Scientist: Which surface does this nanobody cover on its target, a DUF4440 domain-containing protein from Gammaproteobacteria?

Target: MDILIEQEVALHQPDVRHNKQEVARLVHPSFREVGKSGRSFDFDTIMEMMAEEKTSLGHIHSQDFEIIPLEPSTHLLLYRTAWIDKLGTKAHFTKRSSIWSFNGENWQLKYHQGTPCEEFELVT

Starting nanobody: QVQLQESGGGLVQAGGSLRLSCAVSGITFPPALWYWYRQAPGKQRELVAIITVYGEALYADSAKGRFTISRDNTKNTVYLQMDNLKPEDTAVYYCNAYVRRRSYWGQGTQVTVSS

In silico complex, binder last:
Amino acid sequence: MDILIEQEVALHQPDVRHNKQEVARLVHPSFREVGKSGRSFDFDTIMEMMAEEKTSLGHIHSQDFEIIPLEPSTHLLLYRTAWIDKLGTKAHFTKRSSIWSFNGENWQLKYHQGTPCEEFELVT
Amino acid sequence: QVQLQESGGGLVQAGGSLRLSCAVSGITFPPALWYWYRQAPGKQRELVAIITVYGEALYADSAKGRFTISRDNTKNTVYLQMDNLKPEDTAVYYCNAYVRRRSYWGQGTQVTVSS
């Protein structure tokens, strides 16, 4: 599994999201995200939001990863997600894009955006 | 079909040199990007160097000035020349190539630098 995919999936995990040190290692200080509503979020905002997240009884499923090198140190990651609740119900089908940038030591997430999409078949 | 095979690892004393090779098979066109990664025991895998199809190279801070990545598209092979090796360079070194939309990894080659 590609390291950018591993790091992207790590940022979906509650134990990582609640760990400010891990989020700061994986996310670039200039990070920007655009949410479903069109609202923009920056590094400080997502750090506060992740630290205060309530425990969820479901998880994010992700698949169909594509890595598109934009430059040697900058890669676009494309994939699709769905939320799976405790009962196995699928919701919130989303196409996602992320930009990862190498800072000389680590790859860090610099941009993320998700766009709602039609239901797709999950690969398990 | 696409397979990567690393070679050239081994035991070397501090201050010494090694040259790693990685050959790719099962491809029609040269990989757009080739990477060298390494993983020391108990550590996360880290990038060492990147080379483009055009020969442009980028290095991690820990490798700058000591390591040189190069490629030979006629042999579908990428190289990592490692000079002035230090004990902290001890790791399994992985070759990684991005071909079309997929990332492929070799099985790794061990590099051990004794003090």
């Amino acid at each position: 599994m590609d390291i950018l995919i591993e790091q992207e999936v790590a940022l979906h995990q509650p134990d990582v999201r609640h760990n400010k040190q891990e989020v700061a290692r994986l996310v670039h200080p200039s990070f920007r995200e655009v949410g479903k509503s069109g609202r923009s979020f920056d590094f400080d905002t997502i750090m506060e939001m992740m630290a205060e997240e309530k425990t969820s009884l479901g998880h994010i499923h992700s698949q169909d990863f594509e890595i598109i090198p934009l430059e040697p140190s900058t890669h676009l990651l494309l994939y699709r997600t769905a939320w799976i609740d405790k009962l196995g119900t699928k919701a919130h089908f989303t196409k996602r894009s992320s930009i990862w940038s190498f800072n000389g030591e680590n790859w860090q997430l610099k941009y993320h955006q998700g766009t709602p999409c039609e239901e797709f078949e999950l690969v398990t | 079909q696409v397979q990567l095979q690393e070679s050239g690892g081994g035991l070397v004393q501090a201050g010494g040199s090694l040259r790693l090779s990685c050959a790719v098979s099962g491809i029609t066109f040269p990989p757009a990007l080739w990477y060298w990664y390494r993983q020391a025991p108990g550590k996360q895998r880290e990038l060492v160097a990147i080379i483009t199809v055009y020969g442009e190279a980028l290095y991690a801070d820990s490798a700058k000035g000591r390591f040189t990545i190069s490629r030979d598209n006629t042999k579908n092979t990428v190289y990592l020349q490692m000079d002035n090796l230090k004990p902290e360079d001890t790791a399994v070194y992985y070759c990684n190539a991005y071909v079309r939309r997929r990332s492929y990894w070799g099985q790794g080659t061990q590099v051990t630098v004794s003090s």

Colleague: It covers a largely nonpolar patch of strands and loops, bordered by charged residues and parts of helices. All structures and outcomes here are computed, not measured. Numbering is sequential along each chain, not an antibody scheme.

Scientist: The first step combines L33M in CDR1, L58N in CDR2 and S103R in CDR3. What happens?

Colleague: On the target, L33 touches P69, L58 touches P72 and S73, and S103 hydrogen-bonds to D2. The mutant is predicted to bind much more weakly. No reliable pose emerges, and the three effects cannot be separated here.

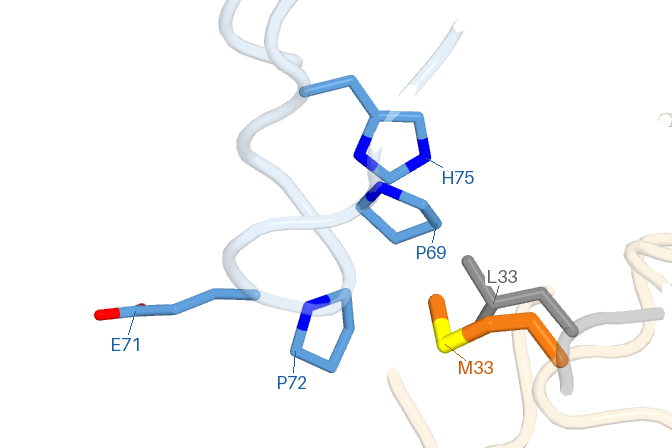
L33M near target P69, E71, P72 and H75, with the old side chain gray, the new one orange and target residues blue. Throughout, dashed lines are the polar contacts of just the one model drawn; the text counts only contacts that most of the models share.

Scientist: What about Y98N, R101F and S103K, all in CDR3?

Colleague: Y98 lies against target I67 and P69 and hydrogen-bonds to the I67 backbone, R101 forms a salt bridge with target E66, and S103 bonds to target D2. The modelled interaction gets far weaker, with no dependable pose. Removing several polar anchors together may be responsible.

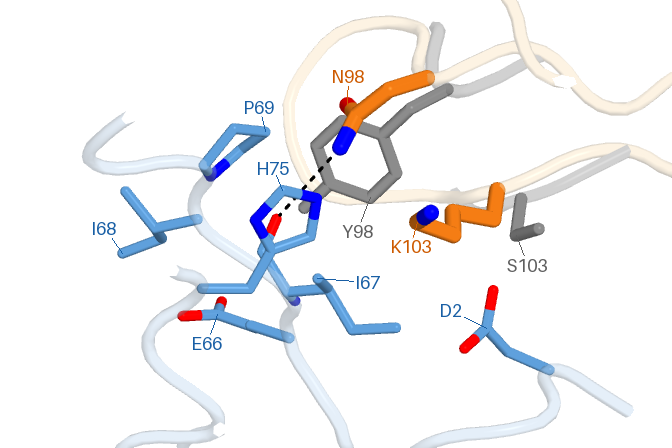
Y98N and S103K near target D2, E66, I67 and P69.

Scientist: And Y98D alone, replacing that ring against target I67 and P69?

Colleague: It is predicted to impair binding. The pose is uncertain, but a carboxylate probably suits these nonpolar neighbours poorly.

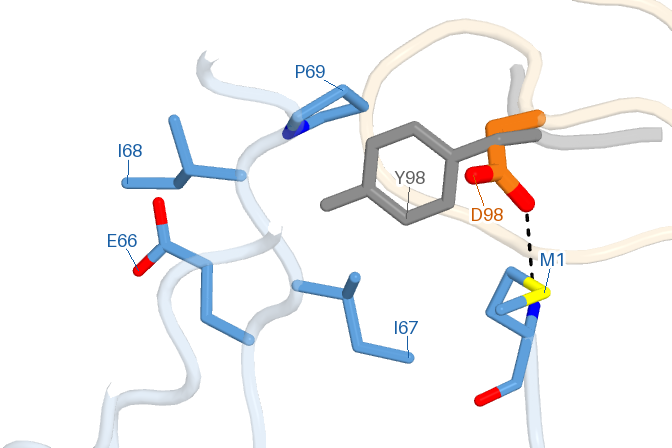
Y98D beside target I67, I68 and P69.

Scientist: What does L58N do by itself, where leucine meets target P72 and S73?

Colleague: Predicted binding becomes much weaker, so this mutation could account for the first step. No trustworthy pose shows why, though a polar amide may be a poor partner for proline's hydrocarbon ring.

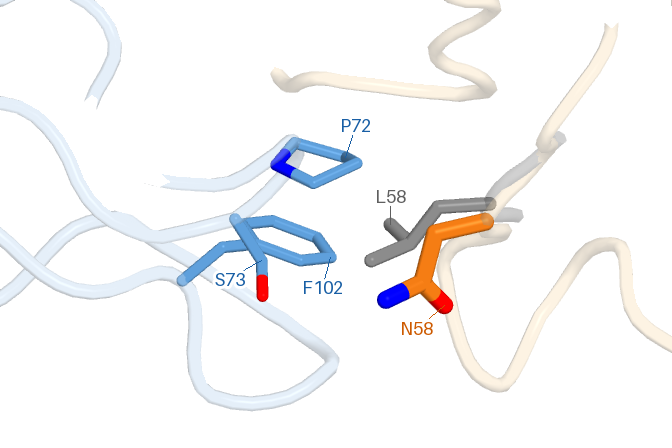
L58N beside target P72, S73 and F102.

Scientist: And L58F at that same contact?

Colleague: Predicted binding is about unchanged, and the start remains the working design. Phenylalanine touches target P72 but not S73, suggesting that another nonpolar side chain can serve.

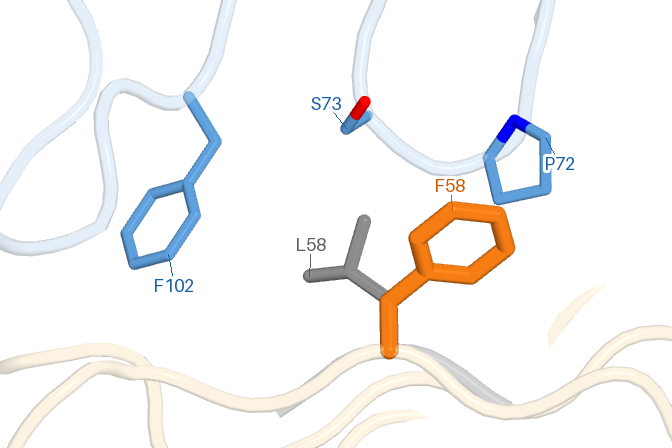
L58F beside target P72, S73 and F102.

Scientist: What comes of V99I in CDR3?

Colleague: V99 has no lasting contact with the target. The mutation is predicted to improve binding and enters the working design. Isoleucine makes no lasting contact either, but binder Y35 gains a hydrogen bond to the target P72 backbone, while binder R45 gains one to the target M1 backbone and a salt bridge with target E6. L58 leaves target S73. The effect is presumably indirect, perhaps through loop shape.

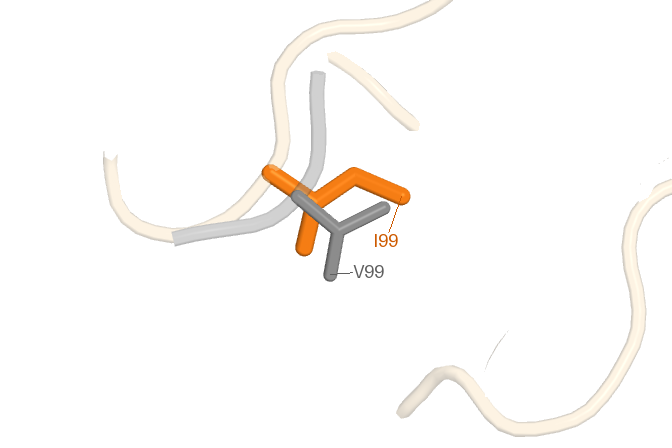
V99I, with no target residue near enough to draw.

Scientist: How does Y98L fare?

Colleague: Y98 now hydrogen-bonds to target D2 and also touches target I67, P69 and H75. With leucine the modelled interaction gets stronger, and the mutation stays. L98 keeps I67 and P69, and binder I50 gains contact with target W107, although binder L33 and Y35 lose some contacts. A smaller aliphatic group may fit this patch more comfortably.

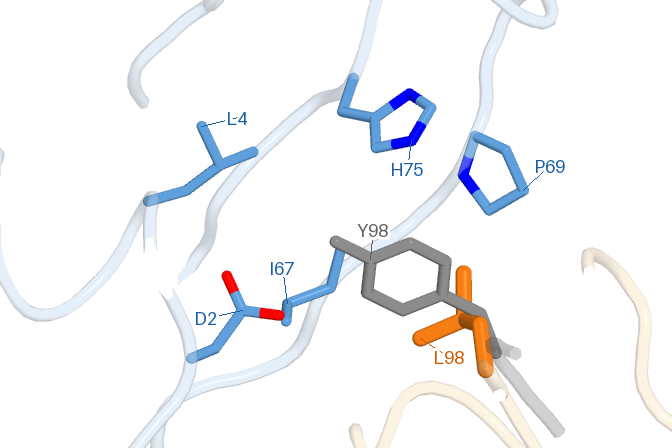
Y98L among target D2, I67, P69 and H75.

Scientist: What if L98I replaces that leucine against target I67 and P69?

Colleague: Predicted binding holds level, so leucine stays. Isoleucine touches the same pair, suggesting that branching matters little here.

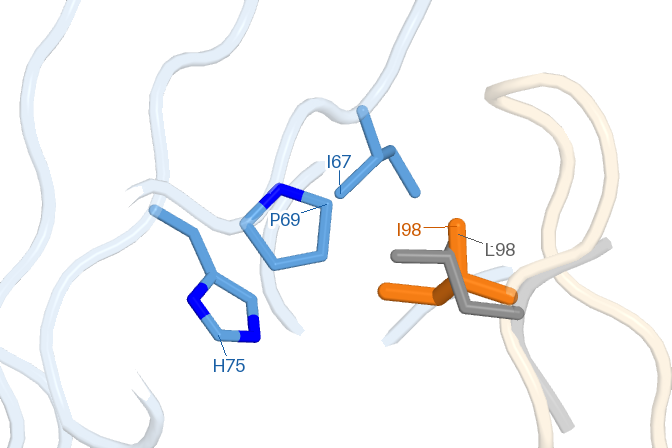
L98I beside target I67, P69 and H75.

Scientist: What about L58M with S103N?

Colleague: L58 currently rests on target S73 and F102, and S103 hydrogen-bonds to target D2. The pair is predicted to impair binding greatly. M58 adds contact with target P72, but binder N103 touches D2 without the hydrogen bond. Bonds from binder Y37 to target W107 and binder R101 to the target I67 backbone also disappear. These losses may explain the result, though neither mutation is isolated.

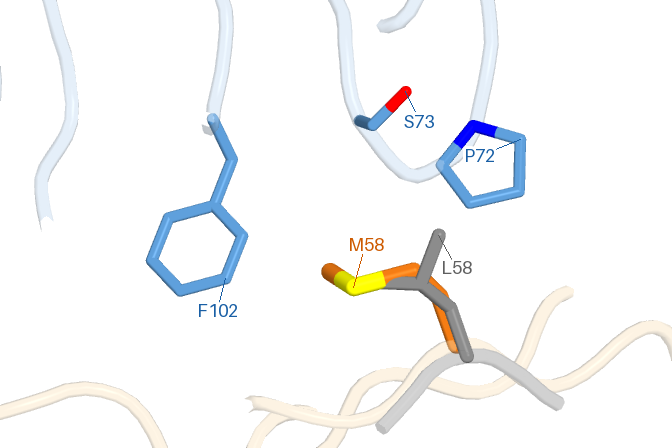
L58M beside target P72, S73 and F102.

Scientist: And A57I with L58V in CDR2?

Colleague: A57 makes no consistent contact, while L58 meets target S73 and F102. This version is predicted to bind more tightly and becomes the working design. I57 stays off the target, V58 touches target P72 and S73, and binder E56 reaches P72 despite approaching the like charge of target E71. The loop may settle better around the proline, through either mutation or both.

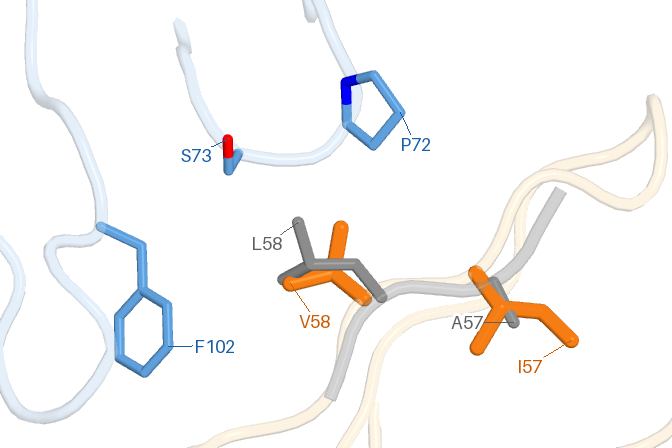
A57I and L58V near target P72, S73 and F102.

Scientist: What do L98R and S103K do, replacing the packing on target I67 and P69 and the bond to target D2?

Colleague: The modelled interaction gets much weaker. The pose shifts, R98 trades packing on I67 for a bond to its backbone, and K103 touches D2 without a hydrogen bond. Binder R101 also loses its backbone bond to I67. Two long, charged side chains may be hard to accommodate here.

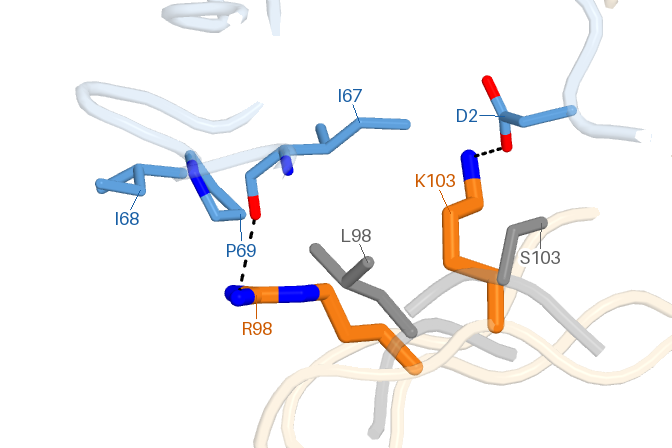
L98R and S103K near target D2, I67, I68 and P69.

Scientist: What if L98Y returns tyrosine to leucine's place against target I67 and P69?

Colleague: That is predicted to impair binding. Tyrosine bonds to the I67 backbone but packs only against P69, and binder R45, V58 and R101 each lose a packing contact. The added bond apparently does not repay the poorer fit.

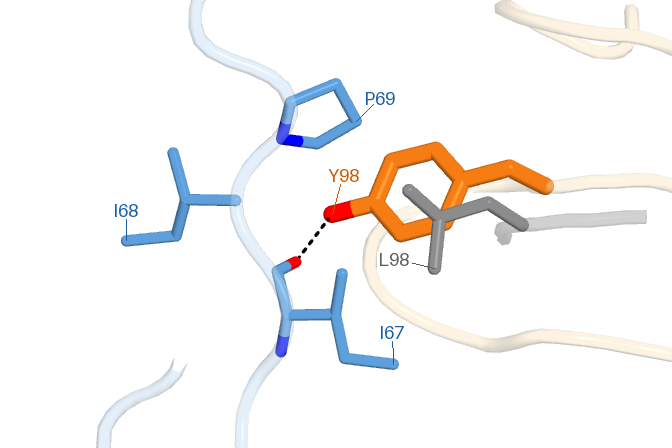
L98Y beside target I67, I68 and P69.

Scientist: How about T52S and Y54E in CDR2, with R100N in CDR3?

Colleague: Only T52 has a steady contact, with target P72. Together they are predicted to improve binding, and all three join the working design. S52 just grazes P72, and the other two still lack steady contacts, but binder L33 and I50 now reach that proline. The smaller serine may make room for them, although no single mutation can take credit.

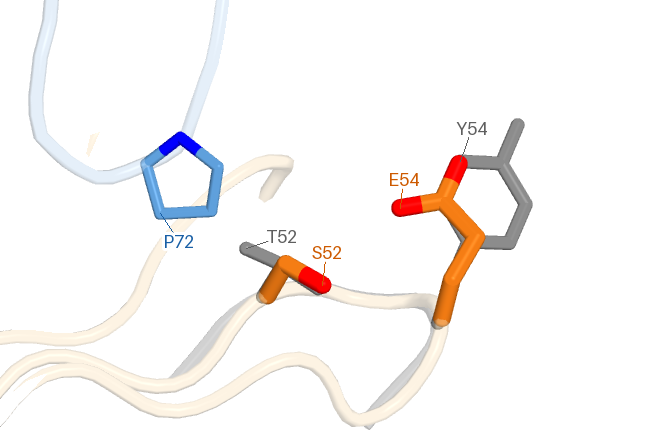
T52S and Y54E with target P72.

Scientist: What happens with V58Y?

Colleague: V58 now touches target P72, S73 and F102. The tyrosine version is predicted to bind more weakly. It keeps S73 and F102 but loses P72. Since phenylalanine is tolerated in an earlier step, the hydroxyl or the altered surroundings may matter more than size alone.

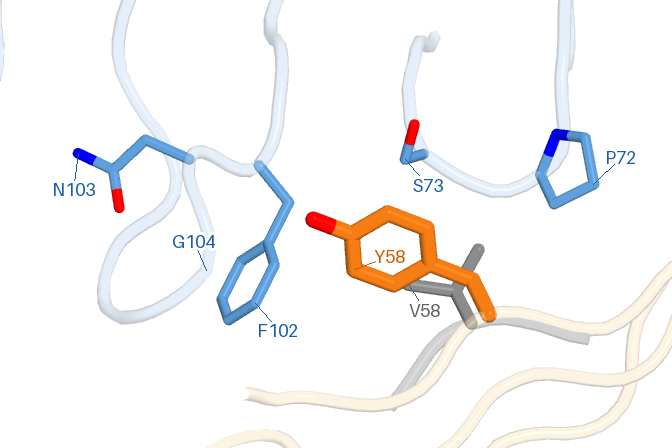
V58Y near target P72, S73, F102 and G104.

Scientist: And L33V with L98N?

Colleague: L33 spans target P69 and P72, while L98 covers target I67 and P69. The modelled interaction stays about as strong, and neither mutation is kept. Both new residues pack only against P69, but N98 hydrogen-bonds to the I67 backbone, which may offset the lost packing.

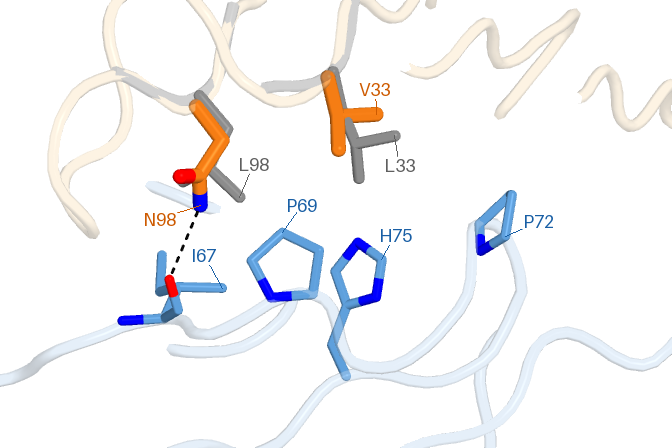
L33V and L98N near target I67, P69, P72 and H75.

Scientist: What does L33M do alone, at leucine's contact with those two target prolines?

Colleague: It makes no appreciable difference to predicted binding, so leucine stays. Methionine reaches both P69 and P72, probably supplying a similar nonpolar surface.

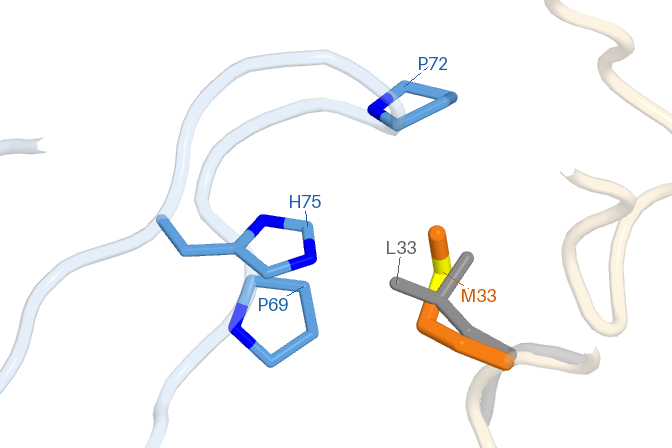
L33M beside target P69, P72 and H75.

Scientist: And L98Y in this working design, where leucine still touches target I67 and P69?

Colleague: The nanobody is predicted to bind far more weakly. Tyrosine touches both and bonds to the I67 backbone, but binder R101 loses its own bond there, along with its packing and salt bridge to target E66. The bulky ring may dislodge this neighbouring anchor.

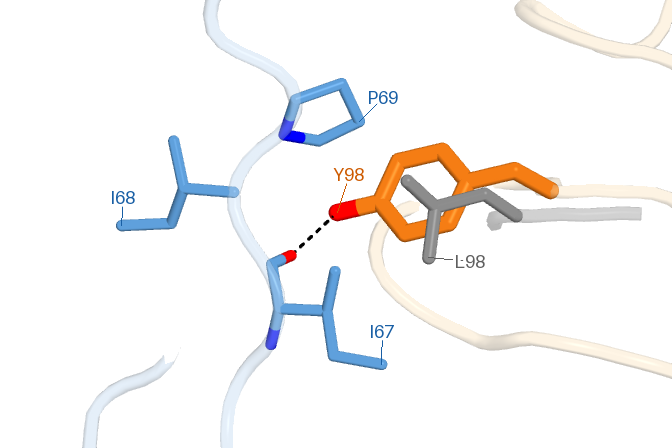
L98Y near target I67, I68 and P69.

Scientist: Which design comes out best overall?

Colleague: The one carrying T52S, Y54E, A57I, L58V, Y98L, V99I and R100N. It is predicted to bind much more tightly than the start, with a confidently modelled interface.

Final nanobody: QVQLQESGGGLVQAGGSLRLSCAVSGITFPPALWYWYRQAPGKQRELVAIISVEGEIVYADSAKGRFTISRDNTKNTVYLQMDNLKPEDTAVYYCNALINRRSYWGQGTQVTVSS

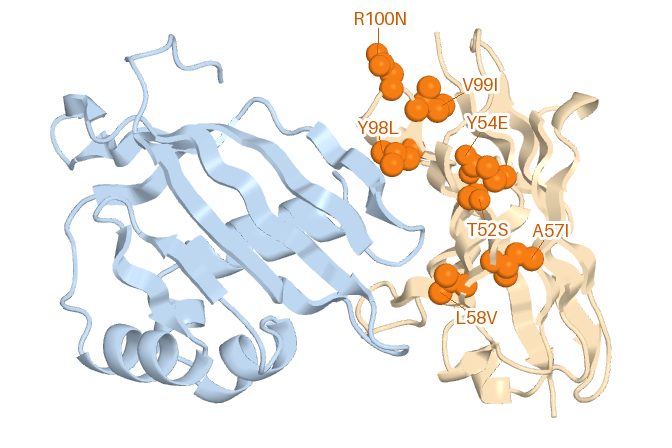
The final complex, with the target pale blue, the binder pale orange and side chains that differ from the start as orange spheres.

Scientist: So what does this target want from a binder?

Colleague: The predictions favor nonpolar cover for target I67, P69 and P72. That means leucine or methionine at binder position 33, isoleucine at 50, a hydrophobic residue at 58, such as valine alongside I57, and leucine or isoleucine at 98, where asparagine is also tolerated alongside V33. I99 appears to help indirectly.

Around that patch, they favor binder R101 pairing with target E66 and the I67 backbone, and small, polar S103 bonding to target D2, although neither is mutated alone. Binder Y35, Y37, Q44 and D61 supply hydrogen bonds to target H75, W107, R25 and G104 respectively, while binder L47 covers target F102 and W107. Alternatives there are untested.

The predictions argue against asparagine or tyrosine at binder position 58, against aspartate or tyrosine at 98, and against combinations that enlarge S103. A new contact seems worth little if it displaces a neighbouring anchor.